Client: The target is MnmD, a tRNA (5-methylaminomethyl-2-thiouridine)(34)-methyltransferase from Bacteroidota, or possibly one domain of it.

Its sequence is: MAHSDQQKIVLTADGSHSIADSRTGETYHSVHGAITESLHVFLRHGFQAINKKEIFLLEVGFGTGLNALLTLQEAARTGQKVHYVALEPFPLSMETVRLLNYPALLPGDPSAWFIKLHEAPWETEVSIVPDFYLIKHKTRLEHFETNHRFDLVYFDAFSPVVQPLLWQKPIFDRLHSLMASSSILVTYAAKGQVRRNMQEAGFRTERLPGAPGKREMLRARKI

The starting minibinder, 63 residues long, is: MLEKYLKELKKIDRLFKIILSNGPKELPSEKERKEFIEFFEERKNEMIKEATKKYLKELKEAQ

Folding the sequences together gives this model.
Amino acid sequence: MAHSDQQKIVLTADGSHSIADSRTGETYHSVHGAITESLHVFLRHGFQAINKKEIFLLEVGFGTGLNALLTLQEAARTGQKVHYVALEPFPLSMETVRLLNYPALLPGDPSAWFIKLHEAPWETEVSIVPDFYLIKHKTRLEHFETNHRFDLVYFDAFSPVVQPLLWQKPIFDRLHSLMASSSILVTYAAKGQVRRNMQEAGFRTERLPGAPGKREMLRARKI
Amino acid sequence: MLEKYLKELKKIDRLFKIILSNGPKELPSEKERKEFIEFFEERKNEMIKEATKKYLKELKEAQ
């Protein structure tokens, strides 16, 4: 895809990269710290809140692969088995991926893992390391179908301003139907209407402290 | 072996120094700032521990 002049790598406040998209006016990650946001929202309040040895995880918006990389590192540390299902209709080019500085900032030199997450073939389950399985679907959530039931959802789509349809009740109805009992969904967004849409879809919602730059984030629980 | 280990410690220190310097300033309450600091300090310590375990294992295996 010839979109390099419409997407630019930018520094965020913790020294990690994000990607600014001039067409949307948004970045893939918080300018207040991409690693900071991912660790706070998706790891602290998501992955680390699941008390299971084997986790089925759905990510809506694979994006830069940062959440997947951090989750892979955490699962390797704890010995948890992870089935990581990622949705991404518009994958980044490998040229862009190789410029992202996450491996240089993170301990353990995870360059090989980071590249493998992106180079893994689409629509095919790959063992990234023992007990960490990745399948990437080049699709939008509204077209995604599965018989899996997920313990954890990372909802990391662009904001309701950019992708308003992804934050409506029908999307949360679908996510609720895909999620196991006692499961959770985490997202950076905290708008009141998003919270109400989640509640109307059957979730019990929690307003939690947000990452730097935001007052709150949302966590949604199924039963 | 030692040089690689010290480089890993420098990466961990640099990342968390930036996070812990900047992140709390943007949080609205003392409680939230304290919890943020506690979480990220614990995560830093876990990463240091993992790096140190790998180094000591490599050192023992080289004997």
């Amino acid at each position: 895809m010839a979109h390099s002049d419409q997407q630019k790598i930018v520094l965020t406040a913790d020294g990690s990269h994000s990607i600014a998209d001039s067409r949307t006016g948004e970045t893939y990650h918080s300018v207040h710290g991409a690693i900071t946001e991912s660790l706070h929202v998706f790891l602290r309040h998501g992955f680390q809140a699941i008390n299971k040895k084997e986790i089925f995880l759905l990510e809506v918006g694979f994006g830069t692969g940062l959440n997947a990389l951090l989750t892979l590192q955490e699962a390797a540390r704890t010995g948890q088995k992870v089935h990581y299902v990622a949705l991404e209709p518009f994958p980044l080019s490998m040229e862009t991926v190789r410029l992202l500085n996450y491996p240089a900032l993170l301990p353990g030199d995870p360059s090989a893992w980071f590249i493998k997450l992106h180079e893994a073939p689409w629509e095919t389950e790959v063992s990234i390391v023992p007990d960490f399985y990745l399948i990437k679907h080049k699709t939008r959530l509204e077209h995604f179908e599965t018989n899996h039931r997920f313990d954890l959802v990372y909802f990391d789509a662009f904001s309701p301003v950019v992708q308003p349809l992804l934050w409506q009740k029908p999307i949360f109805d679908r996510l609720h139907s895909l999620m196991a009992s006692s499961s959770i969904l985490v997202t950076y967004a905290a708008k009141g209407q998003v919270r109400r849409n989640m509640q109307e879809a059957g979730f019990r919602t929690e307003r939690l402290p947000g990452a730097p730059g935001k007052r709150e984030m949302l966590r949604a629980r199924k039963i | 072996m030692l040089e690689k280990y010290l480089k890993e410690l420098k990466k961990i220190d640099r990342l968390f120094k930036i996070i812990l310097s900047n992140g709390p300033k943007e949080l609205p309450s003392e409680k939230e700032r304290k919890e943020f600091i506690e979480f990220f300090e614990e995560r830093k310590n876990e990463m240091i521990k993992e790096a140190t375990k790998k180094y000591l294992k490599e050192l023992k295996e080289a004997q």

Where does it sit?

Consultant: Its two helices cover a site combining target helix residues, including Thr36, Leu39, Arg44, Glu74 and Arg77, with target loops around Asp14, Pro107 and Pro212. All structures and binding outcomes here are computed, not measured.

Client: What does Leu27Ile do, in the binder's connecting loop?

Consultant: It comes out ahead in the prediction and becomes the parent, the design that later changes build on and are compared with. Leu27 only grazes target Gly210, Ile27 has no lasting contact here, and binder Glu26 loses hydrogen bonds to target His32 and Gly213. The contacts don't explain the gain.

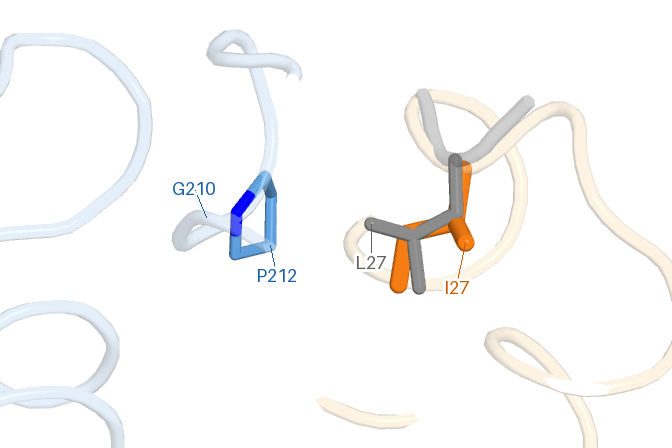
Leu27Ile, with the old side chain gray, the new one orange, and target Gly210 and Pro212 blue. The close-ups each come from a single predicted structure, whose polar contacts are dashed; the description keeps to bonds found in a majority of the models.

Client: And Glu46Ile, in the second helix?

Consultant: That design is more likely to bind, by the model, so Ile46 stays. It gives up a salt bridge to target Arg77 but still rests against that residue, while binder Phe40 gains contact with target Thr36. A nonpolar neighbour may suit the arginine's hydrocarbon stem.

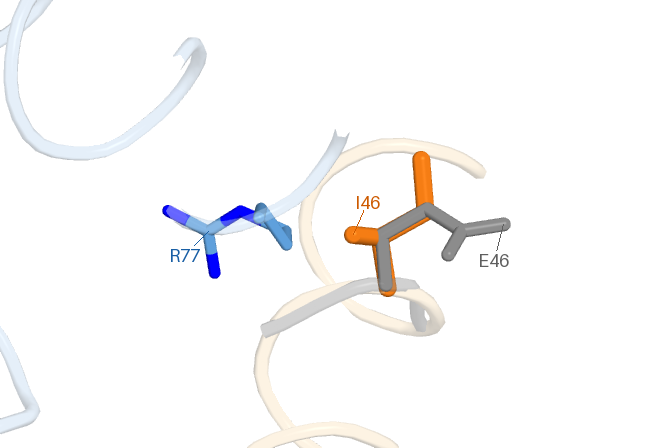
Glu46Ile beside target Arg77.

Client: How about Lys11Tyr, in the first helix?

Consultant: It falls far behind in the prediction, and the parent stands. Lys11 hydrogen-bonds to the backbone of target Pro103, Ala104 and Leu106. With tyrosine, the binder cannot be placed reliably, perhaps because the rigid ring doesn't fit there.

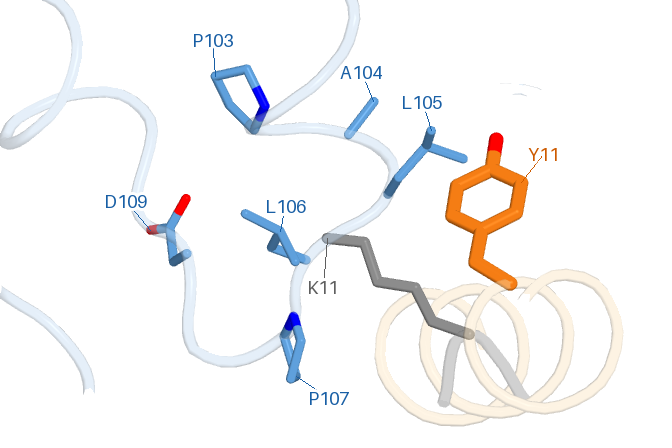
Lys11Tyr with target Pro103 through Pro107 and Asp109.

Client: What happens with Glu32Ser, early in the second helix?

Consultant: By the model, binding is more likely, and this is the new parent. Both side chains lie against target Pro209. A small, uncharged residue may sit more comfortably there, though no new contact accounts for the gain.

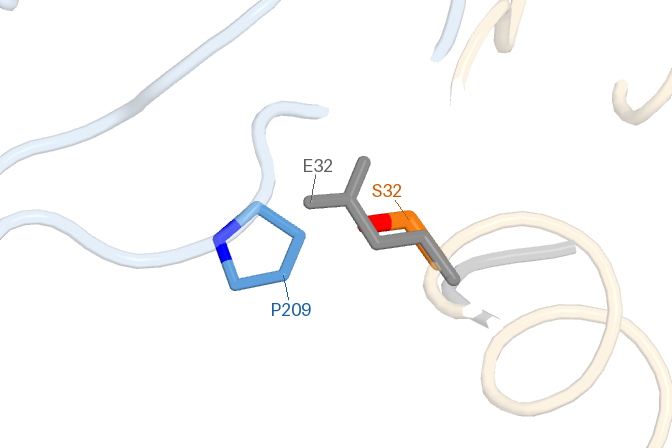
Glu32Ser next to target Pro209.

Client: And Leu15Phe, in the first helix?

Consultant: This step comes out behind in the prediction, so Leu15 remains. Leucine only brushes the target, whereas phenylalanine presses against target Ile35, Leu39, Leu106 and Pro107. Binder Phe40 meanwhile loses target Thr36, suggesting that the extra bulk disturbs neighbouring packing.

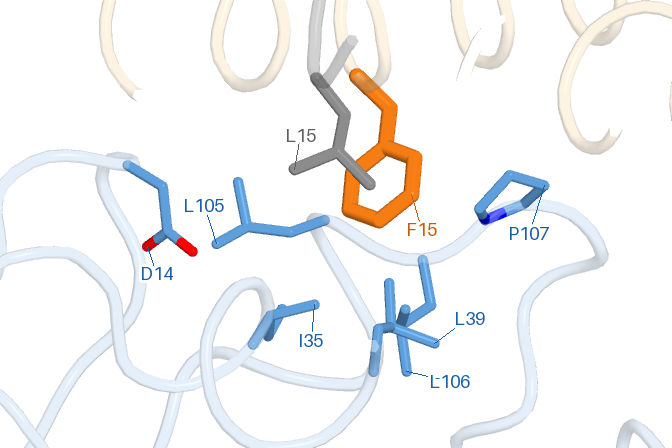
Leu15Phe among target Ile35, Leu39, Leu106 and Pro107.

Client: What about Asn22Glu, near that helix's end?

Consultant: The prediction is about level, and the parent keeps Asn22. Its amide hydrogen-bonds to the backbone of target Ala13, which glutamate hardly reaches. That bond appears dispensable, or small packing shifts elsewhere offset its loss.

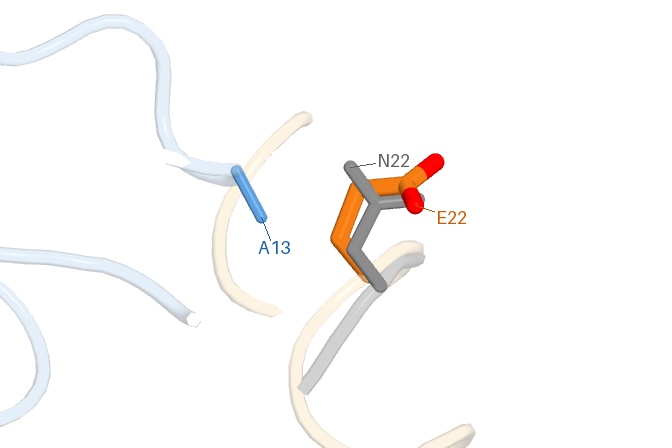
Asn22Glu near target Ala13.

Client: How does Phe40Tyr fare, in the second helix?

Consultant: It is far less likely to bind, by the model, and is dropped. Phe40 nestles against target Thr36, Leu39 and His40. Tyrosine trades that packing for a hydrogen bond to the His40 backbone, and binder Glu26 and Ile27 lose contacts too. The snug site probably cannot take a hydroxyl without shifting the binder.

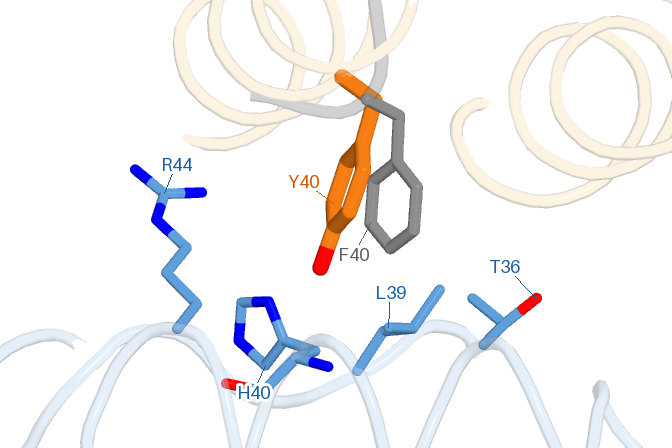
Phe40Tyr with target Thr36, Leu39, His40 and Arg44.

Client: And next door, Phe39Asp?

Consultant: The prediction puts it behind the parent, which is retained. Aspartate keeps phenylalanine's contact with target Arg44 and adds a salt bridge. Pairing charges costs them some bound water, so the bridge may not repay the loss of the ring.

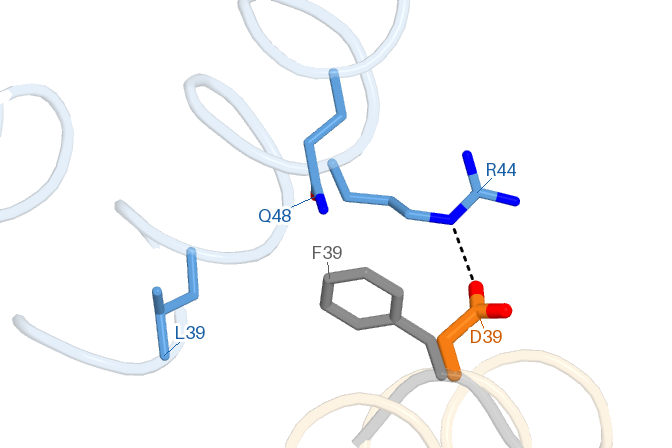
Phe39Asp with target Leu39, Arg44 and Gln48.

Client: What about Phe39Trp?

Consultant: Tryptophan comes out ahead in the prediction and is carried forward. It keeps the contact with target Arg44, reaches target Leu39 and Gln48, and hydrogen-bonds to the latter. Its broad ring and NH group plausibly suit this partly polar patch.

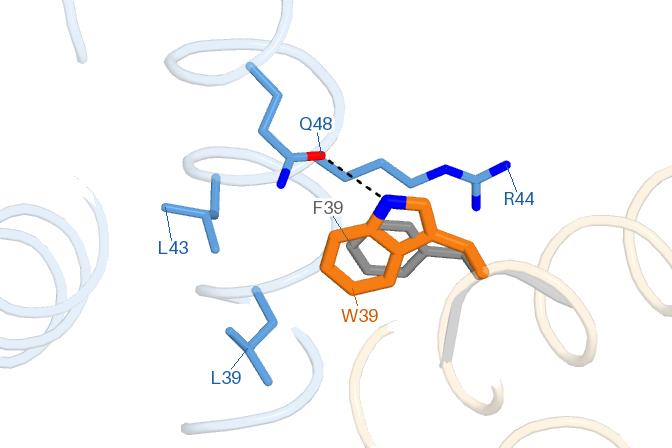
Phe39Trp with target Leu39, Leu43, Arg44 and Gln48.

Client: Back in the first helix, what does Lys11Leu do?

Consultant: It is about as likely to bind, by the model, and Lys11 stays. Leucine loses the backbone hydrogen bonds and merely skims target Ala104, Leu105 and Leu106. Tyrosine's setback therefore seems to reflect its size or shape more than the missing bonds.

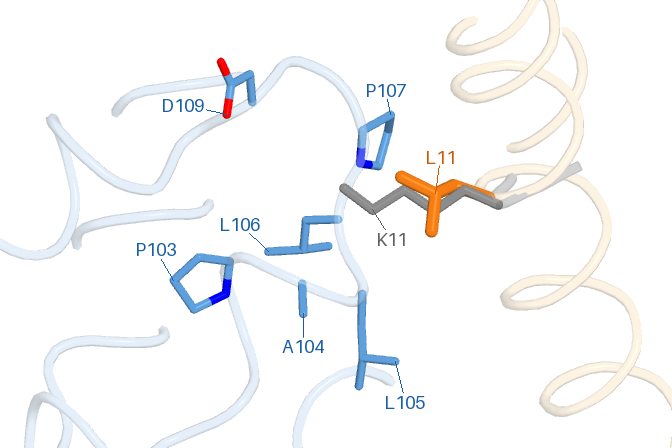
Lys11Leu with target Pro103 through Pro107 and Asp109.

Client: And Gly23Pro, at the end of that helix?

Consultant: Binding becomes less likely, by the model, so glycine is kept. Gly23 lightly touches target Pro212, while proline has no stable contact. Binder Asn22 loses its bond to target Ala13, and binder Glu26 its packing against target His32 and Pro212. Proline's restricted backbone probably reshapes the turn, bringing binder Pro24 against Pro212 instead.

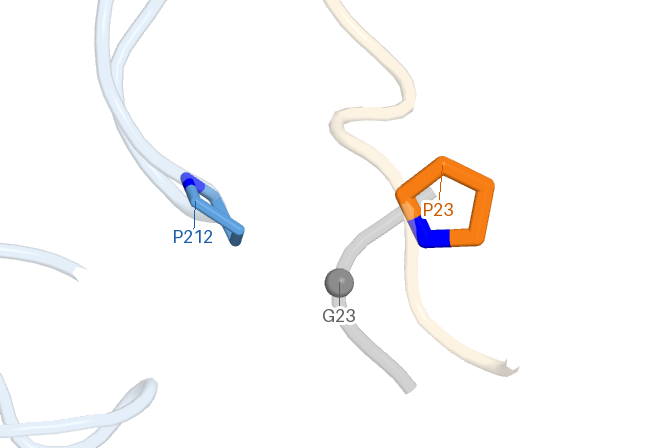
Gly23Pro near target Pro212.

Client: What comes of Ile46Trp, in the second helix?

Consultant: It lands behind in the prediction, leaving Ile46 in place. Tryptophan touches target Glu74 as well as Arg77, but binder Lys11 loses packing against target Leu105 and Leu106. The large ring may alter how the helices sit.

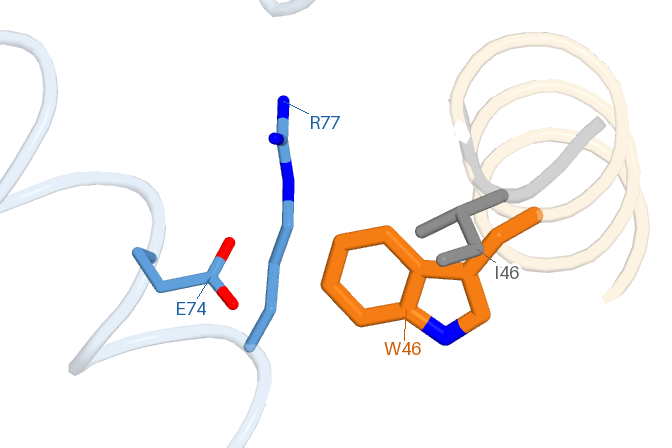
Ile46Trp beside target Glu74 and Arg77.

Client: And Trp39Asp/Met47Tyr, both in the second helix?

Consultant: Together they come out ahead in the prediction, and both enter the parent. Asp39 exchanges tryptophan's contacts with target Leu39 and Gln48 for a salt bridge to target Arg44, while binder Arg43 picks up both released partners. Tyr47, like methionine, lies against target Pro107. This design differs from the earlier Phe39Asp variant only by Tyr47, which points to tyrosine as the source of the gain, perhaps because aromatic rings stack well on proline.

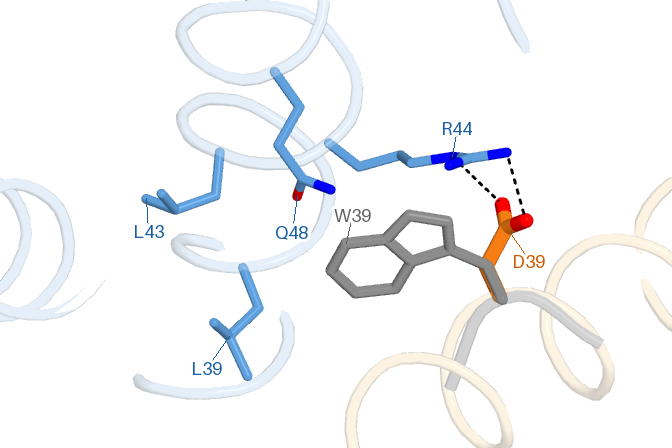
Trp39Asp with target Leu39, Leu43, Arg44 and Gln48.

Client: What does Asp39Leu do from there?

Consultant: It roughly ties in the prediction, so Asp39 remains. Leucine still leans on target Arg44 without the salt bridge, which suggests the charge is optional.

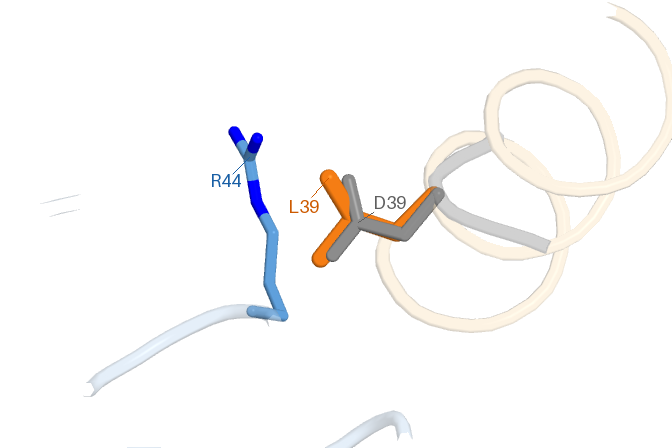
Asp39Leu beside target Arg44.

Client: And Gln63Lys, at the binder's C-terminus?

Consultant: The modelled chance of binding is essentially unchanged, and the parent stands. Neither residue makes lasting contact with the target, so the added charge presumably has little to act on.

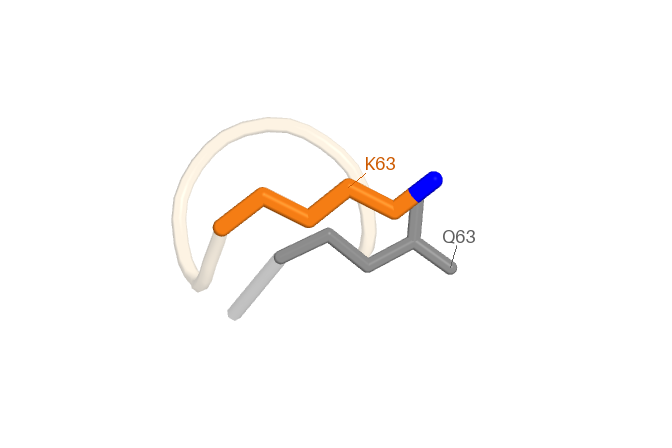
Gln63Lys, with no target residue close enough to draw.

Client: Which design is best overall?

Consultant: The one carrying Leu27Ile/Glu32Ser/Phe39Asp/Glu46Ile/Met47Tyr. By the model, it is far more likely to bind than the start, and its interface is confidently predicted.

Its sequence is: MLEKYLKELKKIDRLFKIILSNGPKEIPSEKSRKEFIEDFEERKNIYIKEATKKYLKELKEAQ

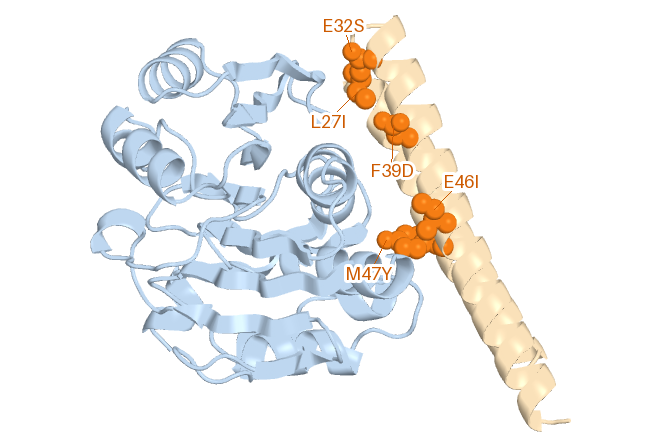
The final complex, with the target pale blue, the binder pale orange, and side chains that differ from the start as orange spheres.

Client: So what does this target want from a binder?

Consultant: The predictions favor an interface carried largely by the second helix, with phenylalanine at binder position 40 against target Thr36, Leu39 and His40, and tyrosine at 47 on target Pro107. Between them, binder Arg43 pairs with target Glu74, though no step tests it.

They also favor isoleucine at binder positions 27 and 46, and serine at 32. At binder position 39, facing target Arg44, tryptophan leads alongside Met47, while aspartate and leucine do about equally well alongside Tyr47. Position 11 accepts lysine or leucine.

The changes to avoid, by the model, are tyrosine at binder positions 11 or 40 above all, then phenylalanine at 15, tryptophan at 46 and proline at 23. Extra contacts seem to help little when they cost existing packing.